Mutating a minibinder against a DUF2513 domain-containing protein

The target is a DUF2513 domain-containing protein from Eubacteriales.

Target sequence: MERDAKQTVLLAIYTEYQKDIPDMENAIKAANLGLEKNVFKVALDKLENEGLINGVEFRRGGNTAIPLTALTTYIKITPIGIRYVEDKLNIDGASTGEQKVKGLLSRFTEWGWEQLKDVAARTLAEMAKN

Starting minibinder: QDEKILNRAIKELEKEYRIFKNFMKLIKKTVKEMKKNNKNGGLADLLEELLDQFEKDMKKAYKRLMKSLKKLLKKAKKKKR

Computed backbone of the complex, before any changes:
């Protein structure tokens, strides 16, 4: 039940999208999301391949599946990506940006508590196997 | 075995908390910008209060769990084996 890096990046893009003037380059960075750089780049690659975002500019090397760079300046969340987030988090798409952020906060807080409990439960279960 | 399991749990908890903190900063920044662009700031003010309270509560829960895991790790290191 580890949080999916792909989902974390998508939620961050969705949150920034709620601003009147999003600034994806400055908001959507590995460091800002607490993610390792290669994990972050792969997450962006997966999100774009799945049609949830577009506009990432990748540069690729010949000997690795991991992109060399991933430029986030022109990232946009797609209608499919918006629908995915709003369906998963039960956010009313007709609501205002502030109401959408309220819904996101409510779900993220519930998710945060579940992650703490999950770490504790999984740890105890693994120790009991020994 | 317990030492390896506990080290993994501690690292995982640190990672989850770091992601949580950074995402909360993003939400706070977004709410502040929405407040600047919207004269009706009642909901935005409430969101700022809720964010502050939630961060405080989550930090407390994180610290308690981390302290417990580190205490168990210390006990596991004292076992010969």
């Amino acid at each position: 039940m580890e949080r999916d890096a792909k989902q974390t990046v998508l939620l961050a893009i969705y949150t920034e999208y709620q601003k009147d003037i999003p600034d994806m380059e400055n908001a959507i960075k590995a460091a800002n999301l607490g993610l390792e750089k290669n994990v972050f780049k792969v997450a962006l690659d997966k999100l774009e391949n799945e049609g949830l975002i577009n506009g990432v500019e990748f540069r690729r090397g010949g000997n690795t599946a991991i992109p060399l760079t991933a430029l986030t300046t022109y990232i946009k969340i797609t209608p499919i990506g918006i629908r995915y987030v709003e369906d998963k988090l039960n956010i009313d798409g007709a609501s205002t940006g502030e109401q959408k952020v309220k819904g996101l906060l409510s779900r993220f807080t519930e998710w945060g508590w579940e992650q703490l409990k999950d770490v504790a439960a999984r740890t105890l279960a693994e120790m009991a196997k020994n | 075995q317990d030492e390896k399991i506990l080290n993994r749990a501690i690292k995982e908890l640190e990672k989850e908390y770091r992601i949580f903190k950074n995402f909360m900063k993003l939400i706070k920044k977004t709410v502040k910008e929405m407040k600047k662009n919207n004269k009706n700031g009642g909901l935005a003010d409430l969101l700022e209060e809720l964010l502050d309270q939630f961060e405080k509560d989550m930090k407390k829960a994180y610290k308690r769990l981390m302290k417990s895991l580190k205490k168990l790790l210390k006990k596991a290191k004292k076992k010969k084996r």

Every structure and outcome here reflects how a prediction model sees the interface, and none is a laboratory measurement.

The first design combines p.Leu43Tyr and p.Phe54Ser in the binder's second helix, and predicted binding is greatly improved. Tyr43 keeps leucine's contacts with target Glu98 and Gln99 and also reaches Lys102. Where phenylalanine rested against target Thr109, Ser54 forms a hydrogen bond, a natural pairing for hydroxyl groups. Either mutation could be responsible, and both enter the current lead.

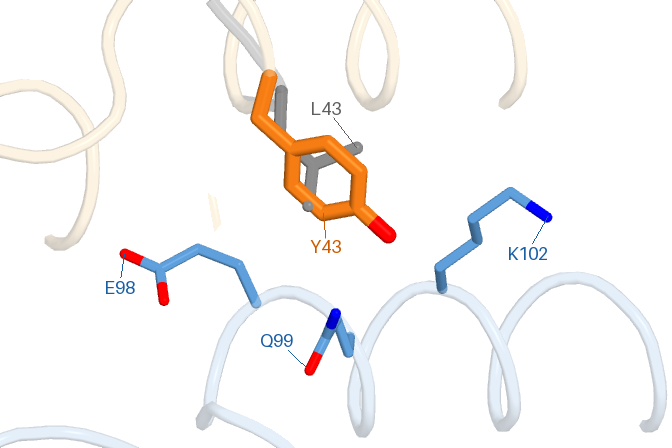
p.Leu43Tyr beside target Glu98, Gln99 and Lys102, with the old side chain gray, the new one orange and target residues blue. These views use one predicted model apiece and draw its polar contacts as dashes; some don't hold up in repeat predictions, and the text doesn't count them.

With p.Arg18Lys in the first helix, predicted binding is unchanged. Both long, positive side chains lie against target Gly34, so arginine's particular head group seems unnecessary. The current lead keeps Arg18.

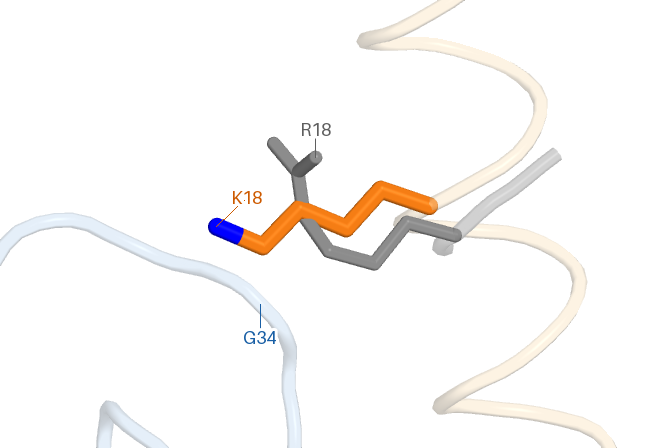
p.Arg18Lys beside target Gly34.

Also in the first helix, p.Arg8His is predicted to be neutral and is set aside. Arginine forms a salt bridge with target Glu126, while the shorter, mostly uncharged histidine has no lasting contact with the target. That bridge apparently contributes little.

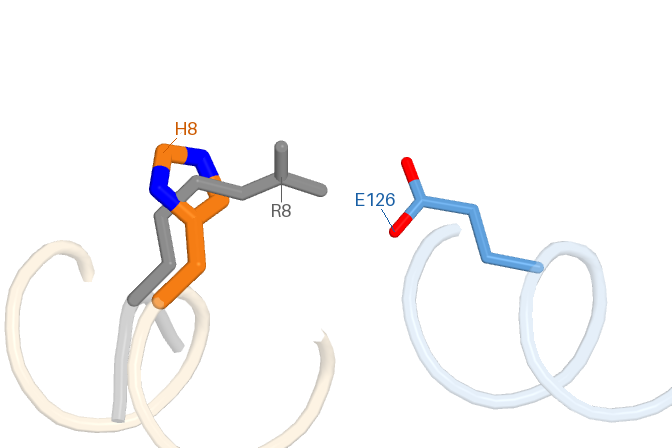
p.Arg8His near target Glu126.

The second-helix mutation p.Asp57Glu ranks level with the current lead and is not kept. It lengthens the side chain while preserving its negative charge, and both versions only graze target Trp113.

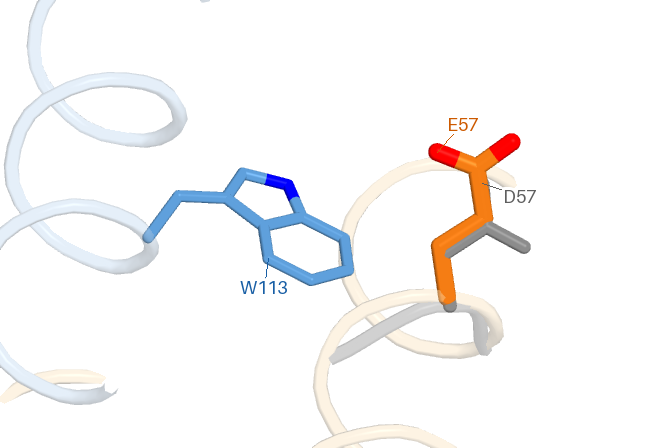
p.Asp57Glu near target Trp113.

Farther along that helix, p.Leu65Asp leaves predicted affinity where it was. Leucine touches target Ala120, whereas aspartate just brushes Leu116. A charge is normally a poor match for such nonpolar neighbours, so the tolerance suggests a peripheral position. Leu65 stays.

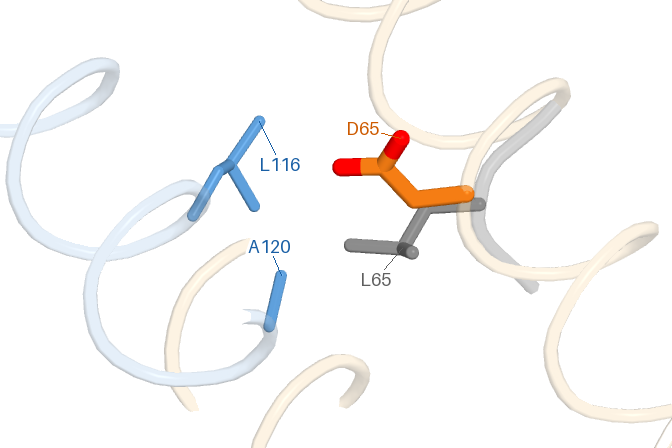
p.Leu65Asp near target Leu116 and Ala120.

Next comes p.Ile19Asp in the first helix, and predicted affinity falls. Isoleucine sits loosely among target Arg3, Thr8, Leu33 and Phe108, and aspartate remains faintly in touch with only Arg3 and Phe108. Binder Arg18 also loses target Gly34, and binder Asn22 loses target Asn32. A charge in this partly greasy setting may unsettle the surrounding stretch, and the mutation is dropped.

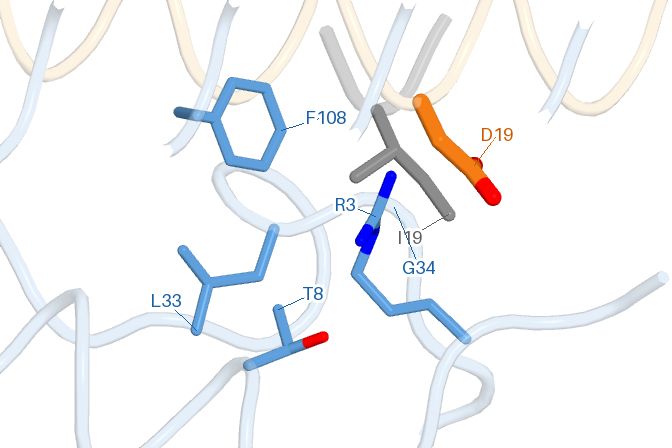
p.Ile19Asp among target Arg3, Thr8, Leu33, Gly34 and Phe108.

Near the start of the first helix, p.Ile5Val brings no predicted gain or loss. The smaller valine keeps target Glu126 and exchanges Met127 for Thr123, which looks like an even trade. The current lead retains Ile5.

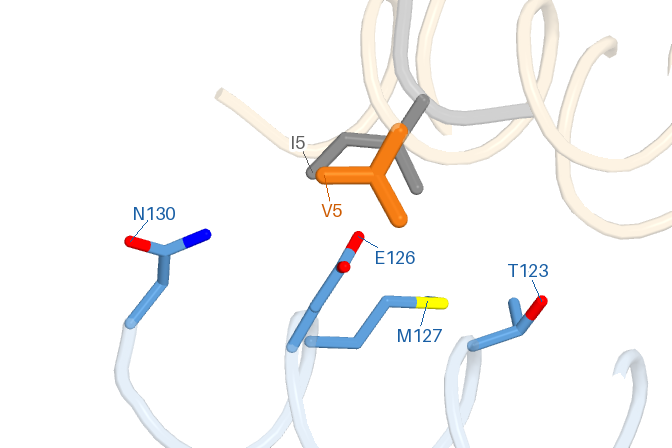
p.Ile5Val beside target Thr123, Glu126, Met127 and Asn130.

At the adjacent position, p.Leu6Trp is predicted to be deleterious. Tryptophan keeps leucine's contact with target Met127 and adds Thr123, but binder Asp2 and Ile5 both lose Met127, and the bridge from binder Arg8 to target Glu126 disappears. The large ring probably pushes its neighbours away from the target, so Leu6 remains.

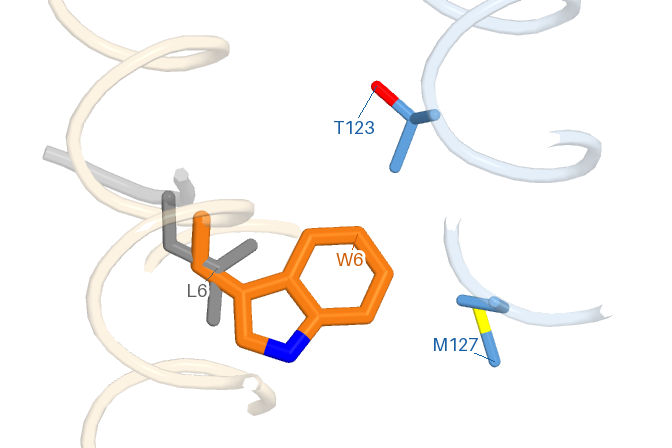
p.Leu6Trp against target Thr123 and Met127.

The design with p.Leu50Glu, in the second helix, gives a predicted gain. Leucine only skims target Lys102 and Leu105. Glutamate settles against both and forms a salt bridge with Lys102, plausibly because its carbon stem offers packing while its tip answers the positive charge. Although binder Glu12 now sits near the like-charged target Asp118, this design becomes the current lead.

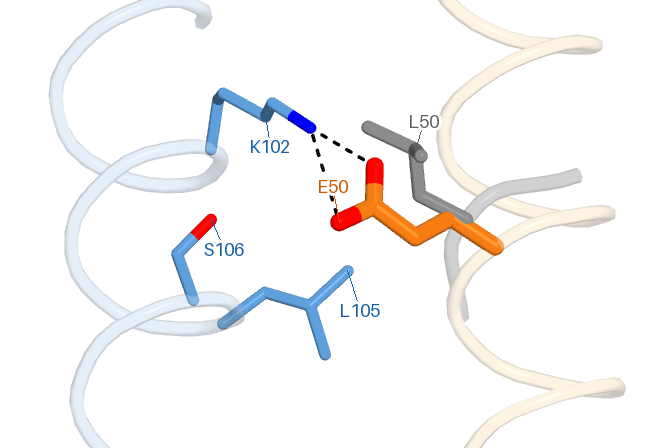
p.Leu50Glu beside target Lys102, Leu105 and Ser106.

Pairing p.Asp2Ile with p.Thr30Gln, both in the first helix, reduces predicted binding. Ile2 still touches target Met127 and Asn130 but cannot make aspartate's hydrogen bond to the latter. Gln30 keeps threonine's contact with target Lys19, adds Thr15 and Val101, and hydrogen bonds to the Thr15 backbone. Elsewhere, binder Glu12 loses target Val119 and binder Arg18 loses target Gly34. The missing bond at Asn130 may matter, but the mutations cannot be judged separately, and neither is kept.

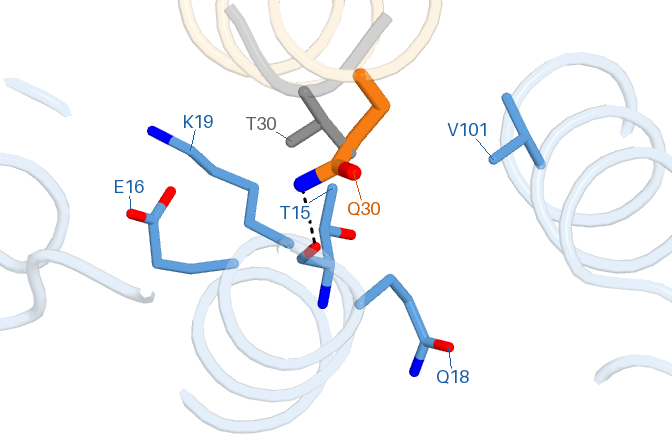
p.Thr30Gln among target Thr15, Glu16, Gln18, Lys19 and Val101.

Predicted binding holds steady with p.Asn22Ser in the first helix. Asparagine lies against target Asn32 and Leu33, while serine keeps Leu33 and hydrogen bonds to the Asn32 backbone. Either small polar residue seems to suit this spot, and Asn22 stays.

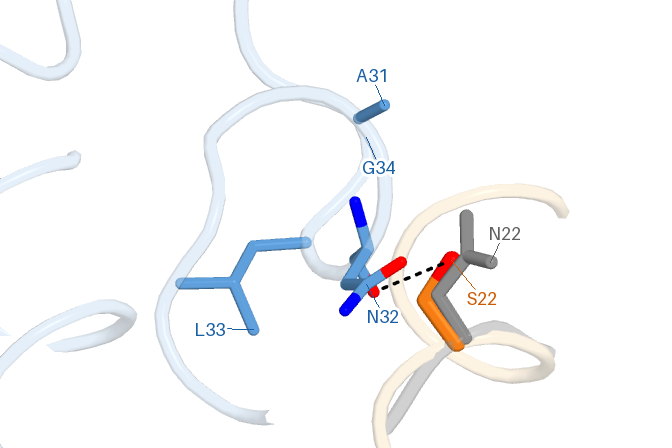
p.Asn22Ser beside target Ala31, Asn32, Leu33 and Gly34.

The reversion p.Tyr43Leu ranks the same as the current lead. Tyrosine at this stage touches only target Glu98, and leucine touches Glu98 and Gln99. The ring appears dispensable, which points to Ser54 as the likelier source of the first design's predicted gain. Tyr43 is carried on.

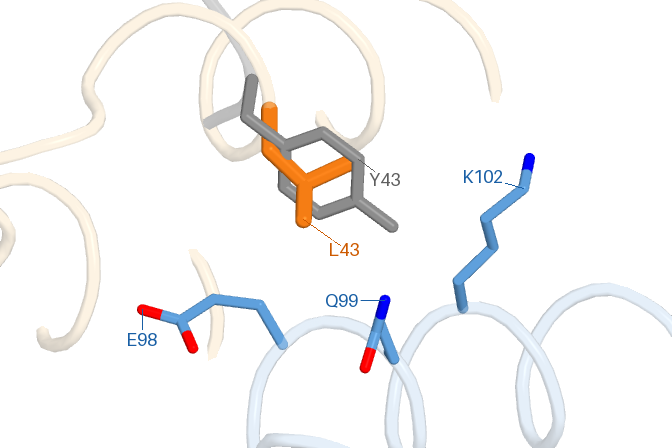
p.Tyr43Leu near target Glu98, Gln99 and Lys102.

In the first helix, p.Leu26Phe has no effect on predicted affinity and is not adopted. The ring keeps leucine's contacts with target Ala12 and Thr15 and extends to Ala27, Ile28 and Leu33. Meanwhile binder Arg18 and Asn22 lose target Gly34 and Asn32, respectively, perhaps cancelling the extra nonpolar packing.

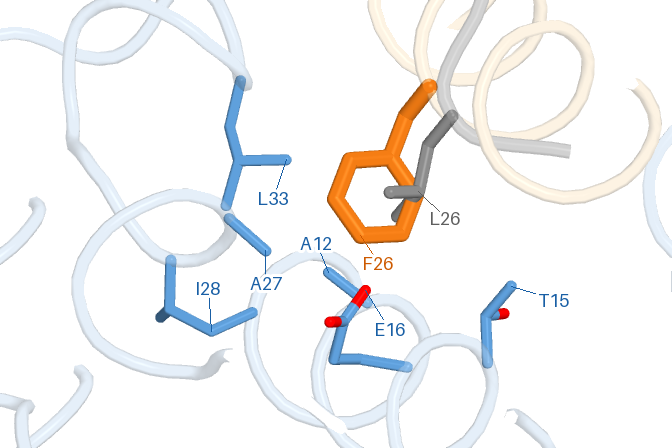
p.Leu26Phe among target Ala12, Thr15, Glu16, Ala27, Ile28 and Leu33.

A design carrying p.Ala9Ile in the first helix and p.Tyr43Lys in the second ranks worse. Alanine fits against target Thr123, whereas isoleucine makes only glancing contact with it and with Val119, Arg122 and Glu126. Lys43 hardly reaches tyrosine's partner, target Glu98, despite their opposite charges. Binder Asp2, Ile5 and Leu6 all lose target Met127, recalling the disturbance from Trp6. Crowding at position 9 is a plausible cause, though Lys43 may contribute. Both are discarded.

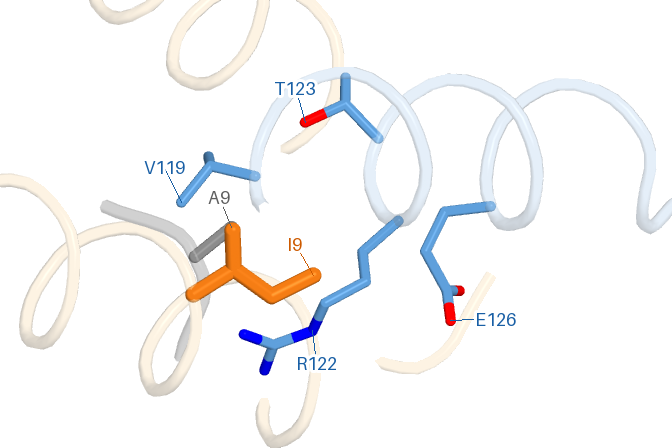
p.Ala9Ile near target Val119, Arg122, Thr123 and Glu126.

Late in the first helix, p.Met34Ile is neutral for predicted binding. Flexible methionine spans target Gln18, Gly97, Glu98 and Val101, while the shorter, branched isoleucine holds only Glu98. The contacts do not explain why this costs nothing. Met34 is retained.

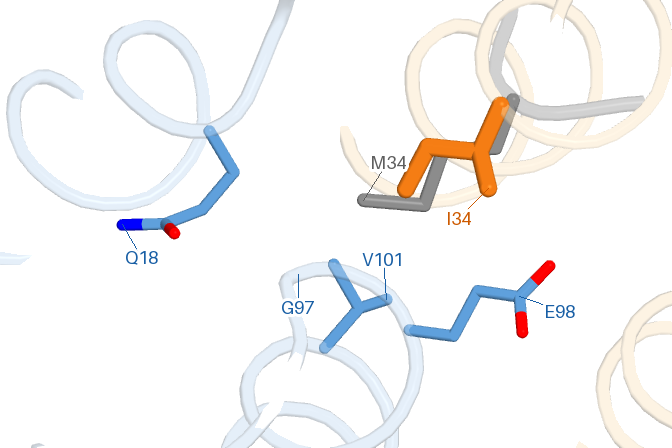
p.Met34Ile near target Gln18, Gly97, Glu98 and Val101.

With p.Ile5Leu, the ranking again stays put, as does the current lead. Leucine touches target Glu126 and Met127 just as isoleucine does, although binder Arg8 loses its salt bridge. Together with the valine result, this suggests that binder position 5 accepts a range of aliphatic shapes.

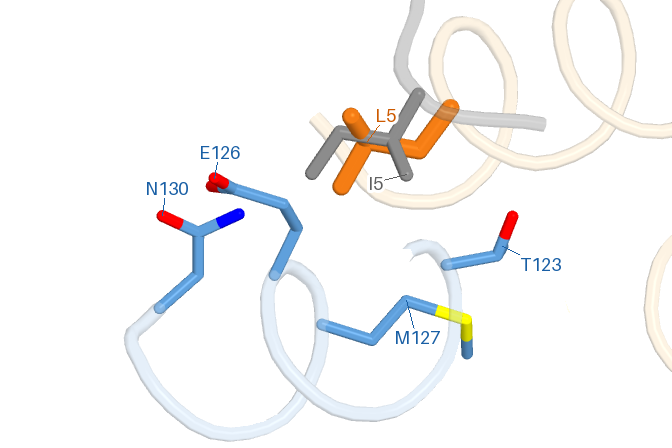
p.Ile5Leu beside target Thr123, Glu126, Met127 and Asn130.

Predicted affinity rises with p.Leu51Ala in the second helix. Alanine still touches target Leu105, as leucine did, and new contacts appear on the first helix, with binder Ile27 meeting target Leu105 and binder Ile19 meeting target Leu35. Removing bulk may let the helices settle more snugly onto the target. Ala51 joins the current lead.

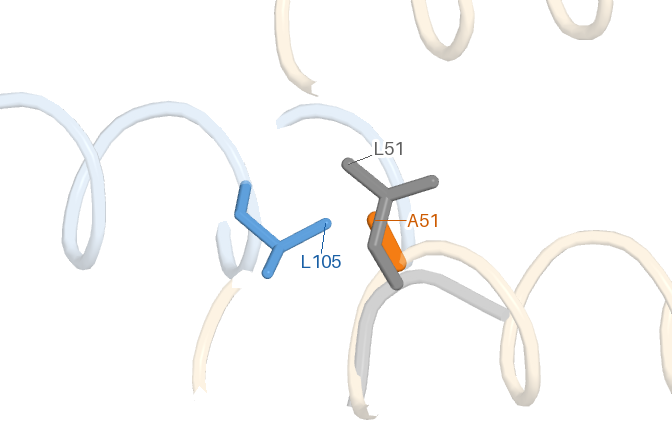
p.Leu51Ala against target Leu105.

The second-helix mutation p.Leu65Phe leaves predicted binding unchanged and is passed over. Phenylalanine adds target Val119 to leucine's present contacts with Leu116 and Ala120. Since aspartate also made no difference, this position seems to have little influence.

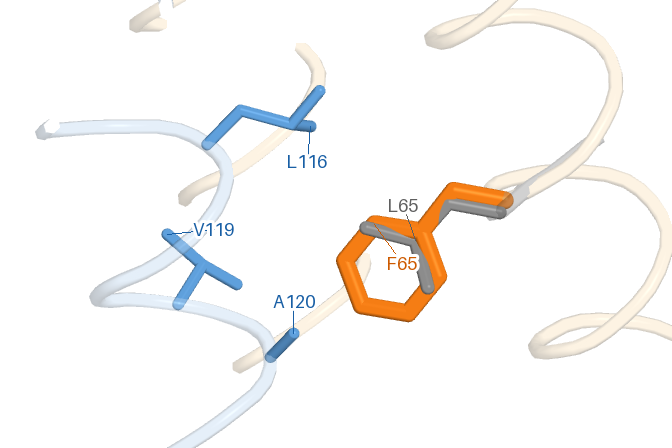
p.Leu65Phe beside target Leu116, Val119 and Ala120.

Combining p.Tyr43Leu and p.Leu47Ile in the second helix improves predicted binding. Leu43 reaches target Gln99 and Lys102 as well as tyrosine's partner Glu98, while Ile47 keeps leucine's contacts with Glu98 and Lys102. Binder Phe20 gains target Thr109 and Gly112, and target Val101 now meets binder Val31 instead of Met34, suggesting a subtle repacking. The reversion alone was neutral earlier, which hints at a role for Ile47, but that comparison predates Ala51. Both mutations are carried forward.

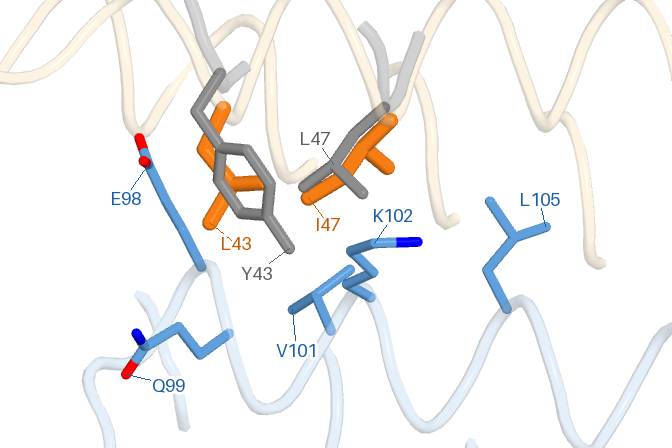
p.Leu47Ile and p.Tyr43Leu beside target Glu98, Gln99, Val101, Lys102 and Leu105.

This last design is the best overall, with a confidently modelled interface and far better predicted binding than the start. Its net mutations are p.Leu47Ile, p.Leu50Glu, p.Leu51Ala and p.Phe54Ser.

Final minibinder: QDEKILNRAIKELEKEYRIFKNFMKLIKKTVKEMKKNNKNGGLADLIEEEADQSEKDMKKAYKRLMKSLKKLLKKAKKKKR

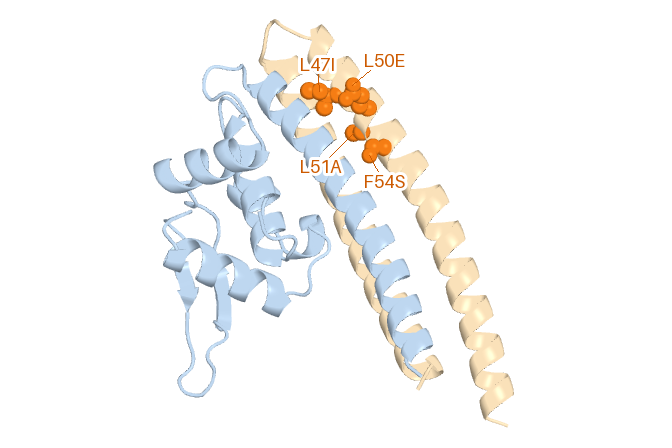
The final complex, with the target pale blue, the binder pale orange and side chains that differ from the start as orange spheres.

The predictions favor a nonpolar centre supported by well-placed polar groups. Binder Phe20, Phe23, Met24 and Ile27 cover the target patch around Leu105 and Phe108, and binder Met58 meets target Trp113 and Leu116, although none of these was varied. The predicted gains come from the second helix: an acid at binder position 50 for target Lys102, a small side chain at 51 against target Leu105 and, less certainly, a small hydroxyl at 54 for target Thr109. Aliphatic residues at binder positions 43 and 47 suit the surface around target Glu98 and Lys102.

On the first helix, the predictions favor keeping binder position 19 nonpolar rather than acidic and avoiding a bulky ring at 6, beside target Met127. Alanine at binder position 9 and aspartate at 2 are the cautious choices, though each was replaced only alongside another mutation. Binder positions 5, 8, 18, 22, 26, 34, 57 and 65 tolerate the substitutions tried, and enlarging a side chain to touch more of the target is no guarantee of a predicted gain.